# Editing a minibinder against a Gallaecimonas surface antigen domain

The target, a surface antigen domain-containing protein from Gallaecimonas (possibly just one domain of it): MQPKTMTPQNQAICAQSLALTKALQRLASQGVQILAAETGNTRPVITVLRPGKKLACEAVSVSCRANGRLTNKKVARYGGCLVQWQEERA

The starting design, an 84-residue minibinder: SEREELEREARRFARRFRRRYGVPVAHFHIDGDRASFSLLASASGSSLLFRIFIPNLRNFEPSFVRDVAERLGRSAVRILRRQA

In silico complex, binder last:
């Protein structure tokens, strides 16, 4: 069986999609409500409504400015992905 | 032009994907040389937004994006059923 030839872009998207699928399955099995998922520049990003205790303890705060408004979110690493959520809405 | 042909191909792909999987939203957003393919998966009144970021549109290959989107779409339906 000959290996498939992939461009670096396709290789990165494929790798991210595999990591994303695995992380989503684990989060869902833990009862975490998933709102969105996307591939990123280097690793996928999963948006959840509310994290579990372990993710909450490992999170770092990120401040983002958009349209003159400062928003705060939490980000944690999970299974080769980044998981994020907003505290204001949780 | 080359760009216009690529945009038409991307829109046709999104339309076919919507029909095949019954999703209410699937489309390409194009910004310069970059693009994203977005799909909204729905089941039992719940929804989940998936997005595939394409850093260089000039290297876009529809069959590959379809395969990745199908993998994510199957996962999304499974997840939404658990969340319902």
């Amino acid at each position: 069986m000959q290996p498939k030839t992939m461009t670096p872009q396709n290789q990165a998207i494929c790798a991210q999609s595999l990591a994303l699928t695995k992380a989503l399955q684990r989060l869902a099995s833990q009862g975490v409500q998933i709102l969105a998922a996307e591939t990123g520049n280097t690793r996928p990003v999963i948006t959840v409504l509310r994290p579990g205790k372990k993710l909450a303890c490992e999170a770092v705060s990120v401040s983002c400015r958009a349209n003159g408004r400062l928003t705060n979110k939490k980000v944690a690493r999970y299974g080769g992905c980044l998981v994020q959520w907003q505290e204001e809405r949780a | 032009s080359e760009r216009e042909e690529l945009e038409r191909e991307a829109r046709r792909f999104a339309r076919r994907f919507r029909r095949r999987y019954g999703v209410p939203v699937a489309h390409f957003h194009i910004d310069g040389d970059r693009a994203s393919f977005s799909l909204l998966a729905s089941a039992s009144g719940s929804s989940l937004l998936f997005r595939i970021f394409i850093p260089n549109l000039r290297n876009f290959e529809p069959s590959f994006v379809r395969d990745v989107a199908e993998r994510l779409g199957r996962s999304a339906v499974r997840i939404l059923r658990r969340q319902a």

The site combined a helical face of the target, from Q9 to A28, with its strand from L35 to E38 and nearby loops. The binder's third strand paired with that target strand through backbone hydrogen bonds, while its second helix lay against the helical face. All structures and outcomes here came from prediction rather than measurement, so real binding may differ. Each mutant was made from the template, the best design up to that point.

1. Following E61L, the target was predicted to be bound far worse than by the template. E61, in a binder loop, had only grazed the target's N10, yet with leucine there the complex could not be modelled reliably. So light a contact explains little, though this loop position may need a polar side chain.

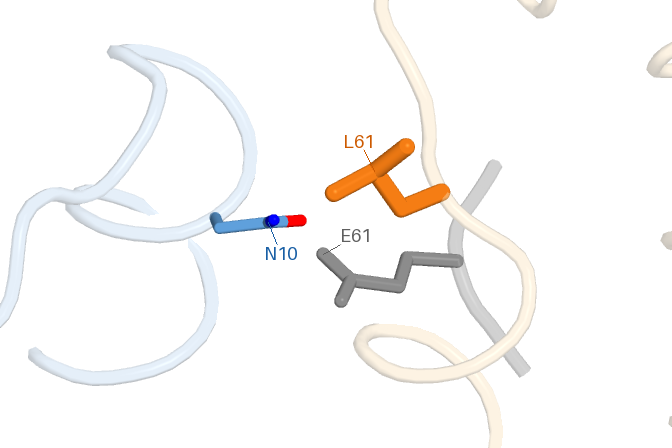
Binder edit E61L near target N10, with the mutant laid onto the earlier pose, the old side chain gray, the new one orange and target residues blue. The close-ups each come from a single predicted structure, whose polar contacts are dashed; the description keeps to bonds found in a majority of the models.

2. With L49R, the binder was expected to bind more weakly. Arginine kept this third-strand position's backbone hydrogen bonds to target L35 and A37 and added packing on A36. Some loop contacts appeared too, but the binder's R51 lost its salt bridge to target E38, and its L48 slipped off target L35. A second positive charge so near R51 may have disturbed the strand.

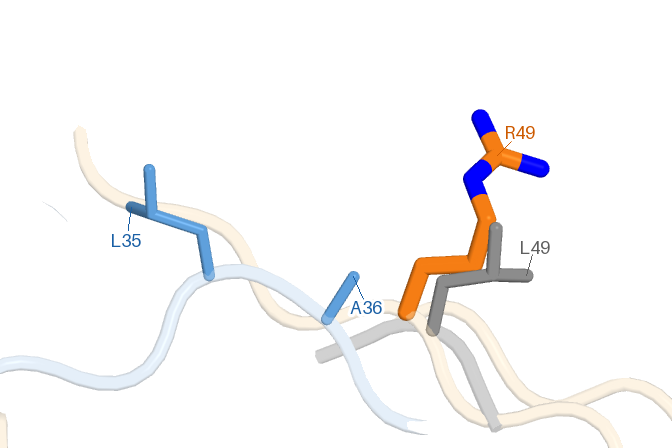
Binder edit L49R beside target L35 and A36.

3. N56D: no real change in predicted binding. This loop residue made a backbone hydrogen bond to target Q9 both before and after. A bond that does not use the side chain could presumably survive a swap between similar shapes. The template kept asparagine.

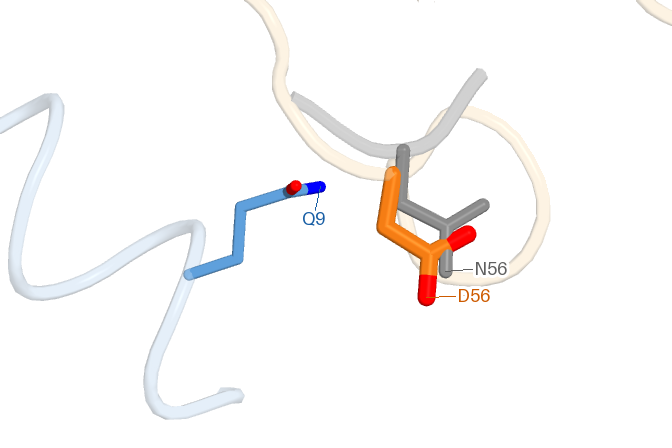
Binder edit N56D beside target Q9.

4. According to the prediction, V68N made the binder far worse at holding the target. V68, on the second helix, had rested against target I13, and the mutant yielded no trustworthy pose. An amide pressed against isoleucine would give up water without gaining a hydrogen-bond partner, which probably accounts for the loss.

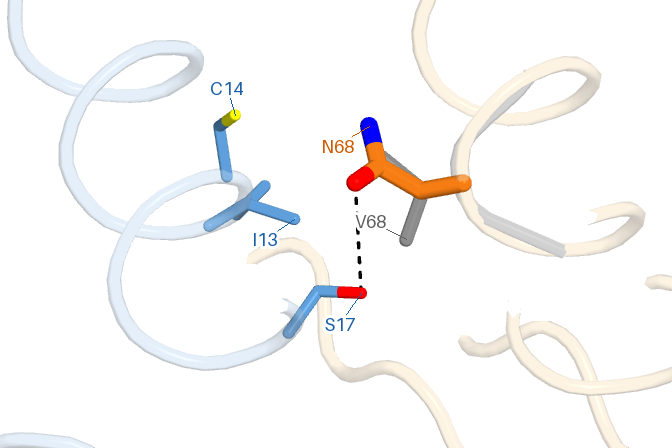
Binder edit V68N with target I13, C14 and S17.

5. One would expect the F50L mutant to bind far more tightly than the template. F50, on the third strand, had packed against target L24 and A37, whereas leucine only brushed A37. Elsewhere, binder F53 reached target N41, E61 hydrogen-bonded to target N10, and I79 met target Q25, although binder R71 and Q83 lost hydrogen bonds to target S17 and I34. Removing the ring may have let the surrounding surfaces settle together better. F50L became the template.

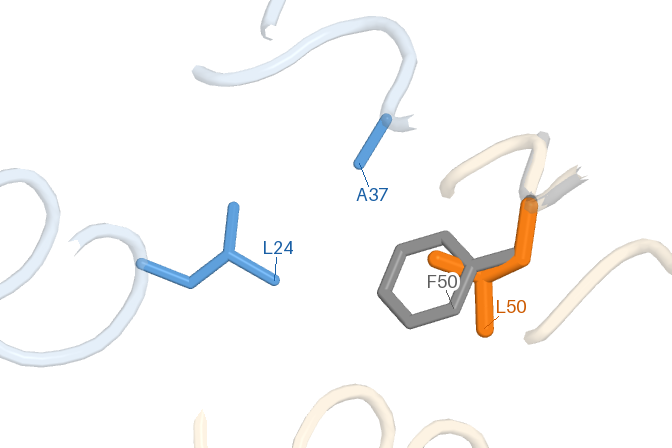
Binder edit F50L with target L24 and A37.

6. After A35S, the target was bound far less well in the model. Neither alanine nor serine at this site on the binder's second strand kept in contact with the target. Even so, binder N56, E61 and V68 lost their holds on target Q9, N10 and I13. The effect was likely indirect, with the added hydroxyl upsetting the binder's own packing.

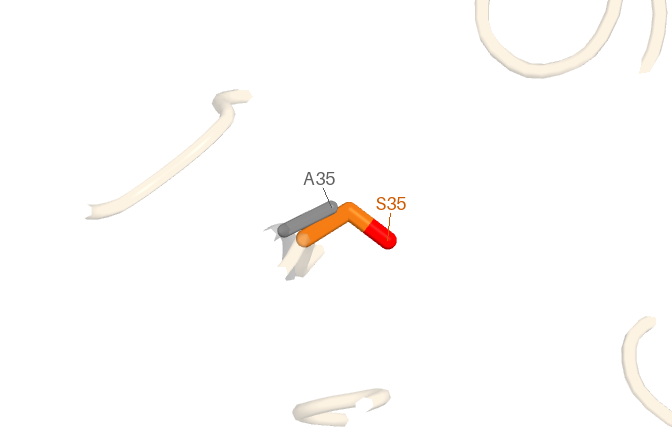
Binder edit A35S, with no target residue near enough to be drawn.

7. With L49R, now alongside L50, the binder was predicted to bind more weakly. The backbone pairing again survived, but position 49 stopped packing on target A36. The contacts that binder F53, E61 and I79 had gained with F50L disappeared, and new ones to target S17, A37 and T39 apparently did not compensate. Arginine had now done worse in both settings, suggesting that the side chain mattered even where the backbone made the bonds.

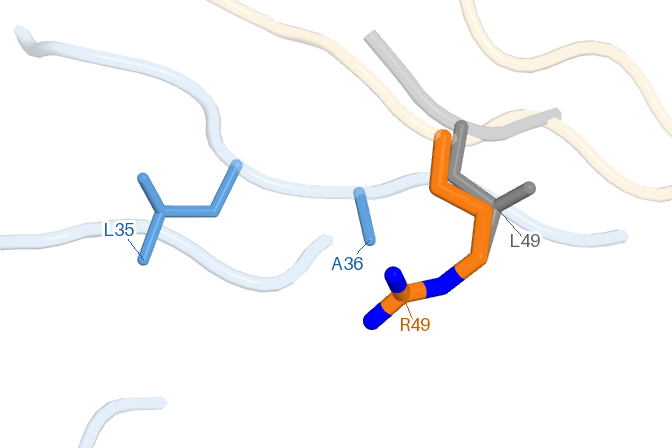
Binder edit L49R in the F50L background, beside target L35 and A36.

8. L72R: a far worse binder, by prediction. L72, on the second helix, had nestled against target S17 and L20, and with arginine no dependable arrangement of the two proteins emerged. A long, charged side chain was probably hard to bury in this snug, uncharged spot.

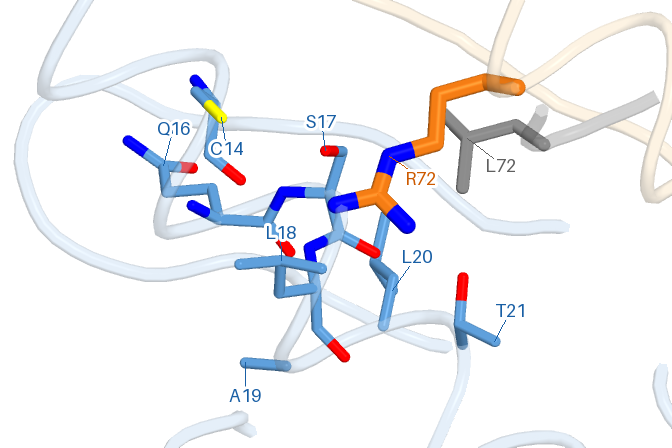
Binder edit L72R, laid onto the earlier pose, with target C14 and Q16 through T21.

9. The model indicated that F60L left the binder far less able to hold the target. Both side chains at this loop position only skimmed target Q9. Binder Q83 regained its hydrogen bond to the backbone of target I34, while F53 and I79 came away from target N41 and Q25. Direct contact does not explain the drop, so the ring may have been supporting the loop's shape.

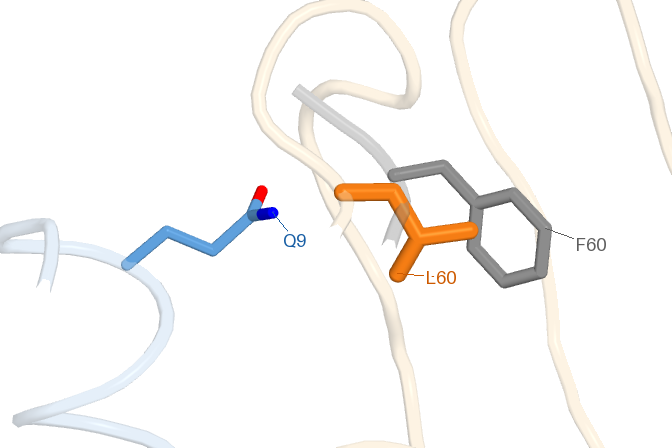
Binder edit F60L near target Q9.

10. The S75L mutant would be expected to bind far more weakly than the template. S75, on the second helix, had just reached target T21, and leucine packed against T21, L24 and Q25. Meanwhile, binder F53 lost target N41 and I79 lost target Q25. Leucine's branched bulk may have wedged the surfaces apart, costing more than the added contact gained.

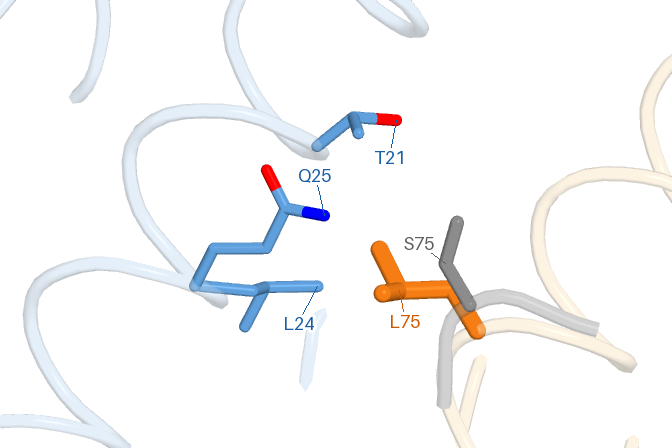
Binder edit S75L with target T21, L24 and Q25.

11. Following I52V, the target was predicted to be held far less well. On the third strand, isoleucine had lightly touched target I13 and T39. Valine packed on T39 alone, and binder R71 recovered its hydrogen bond to target S17. These changes hardly explain so large a loss, though valine's missing carbon may have left a gap near target I13.

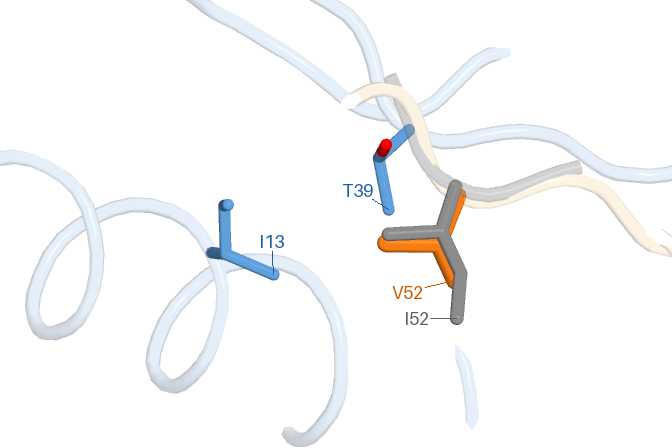
Binder edit I52V with target I13 and T39.

12. With S75R, the binder was computed to bind more strongly. Arginine extended serine's faint contact with target T21 to Q25 as well, while binder I79 stopped packing on Q25. No new hydrogen bond or salt bridge accounted for the gain. Perhaps a long, flexible chain could lie along the target helix without the crowding suspected for leucine. S75R joined F50L in the template.

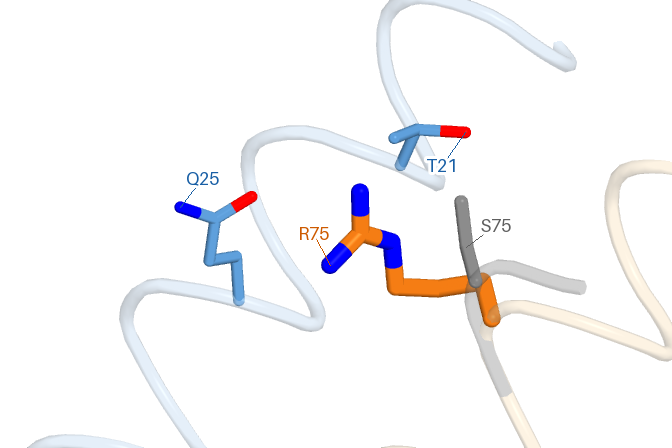
Binder edit S75R with target T21 and Q25.

13. F60R: a far worse binder in the model. Where phenylalanine had grazed target Q9, arginine packed on Q9 and I13 and hydrogen-bonded to N10. The third strand's contacts shifted, with binder I52 leaving target I13 and F53 trading target G40 and N41 for E38. Since leucine had also fared badly, the loop probably depended on the aromatic ring more than on extra target contact.

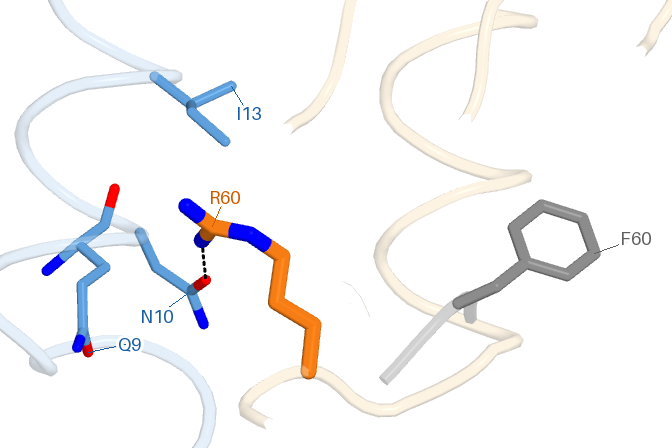
Binder edit F60R with target Q9, N10 and I13, the earlier binder laid onto the new pose.

14. According to the prediction, R75M made the binder neither better nor worse at holding the target. Methionine packed on target T21 and L24, where arginine had lightly met T21 and Q25. The tie suggested that charge was dispensable, and that length and flexibility set both apart from serine and leucine. Arginine stayed in the template.

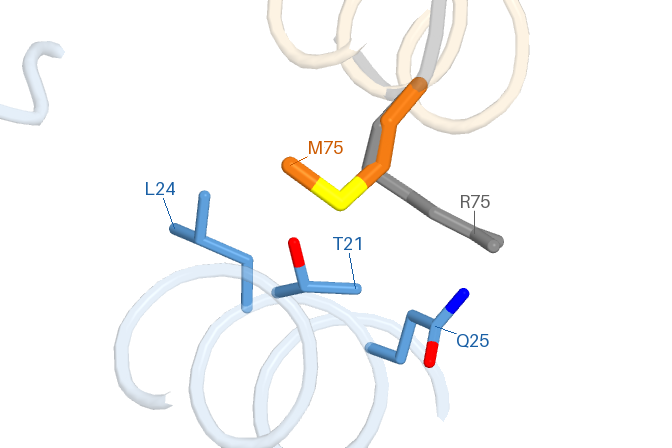
Binder edit R75M with target T21, L24 and Q25.

15. One would expect the L48W mutant to bind far more weakly than the template. L48, on the third strand, had sat against target I34, L35 and A36. With tryptophan, the model found no convincing complex. The large, rigid side chain probably did not fit so close to the paired backbones.

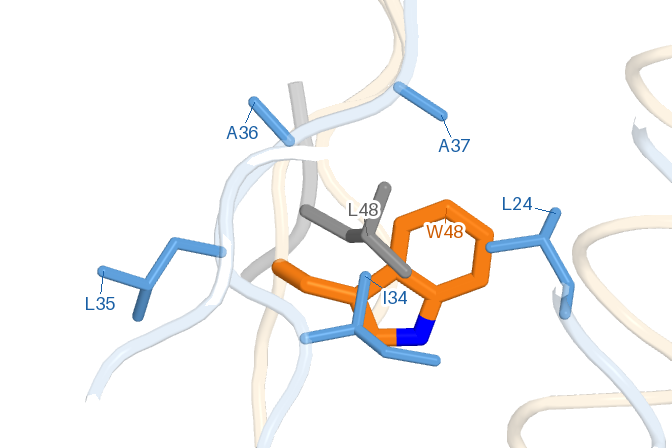
Binder edit L48W with target L24 and I34 through A37.

16. After L48S, the target was bound far worse than by the template, as modelled. Leucine's packing on target I34, L35 and A36 again gave way to an uncertain pose. Serine was probably too small and polar to cover that patch. Together with the tryptophan result, this pointed to a need for a medium-sized hydrophobic residue.

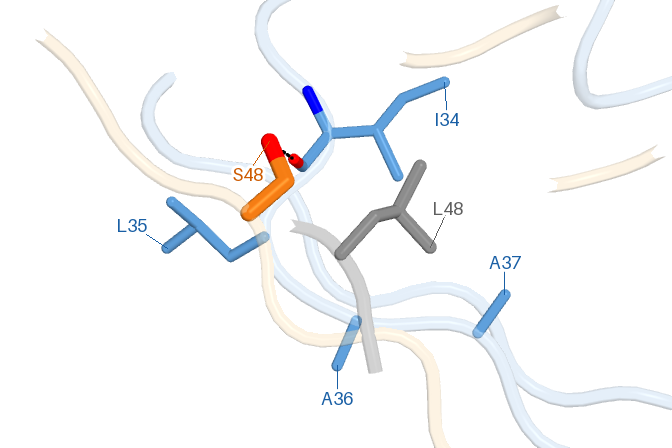
Binder edit L48S with target I34 through A37.

The best design overall was F50L/S75R, which had a confidently modelled interface and was predicted to bind far better than the start: SEREELEREARRFARRFRRRYGVPVAHFHIDGDRASFSLLASASGSSLLLRIFIPNLRNFEPSFVRDVAERLGRRAVRILRRQA

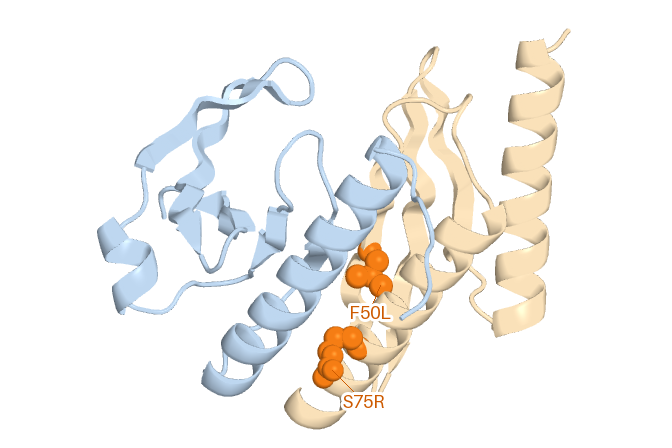
The final complex, with the target pale blue, the binder pale orange and the side chains changed from the start shown as orange spheres.

For this target, the predictions favor a binder strand whose L49, R51 and F53 pair through the backbone with target L35, A37 and T39, with R51 also forming a salt bridge to target E38. Along that strand, they prefer leucine at 48, 49 and 50 and isoleucine at 52. On the binder's helix, they favor hydrophobic side chains: V68 on target I13 and L72 on target S17 and L20, flanked by the untested F64 and I79. Position 75 did best with a long, unbranched residue such as arginine or methionine. In the binder's loop, the models favor aromatic F60 and polar E61, the latter hydrogen-bonded to target N10, and accept asparagine or aspartate at 56.

The predictions argue against the polar replacements tried at binder positions 35, 48, 49, 68 and 72, against large rings at 48 and 50, and against leucine at 75. They also caution against chasing contact for its own sake, since L75 and R60 touched more of the target and fared far worse, while L50 touched less and fared far better.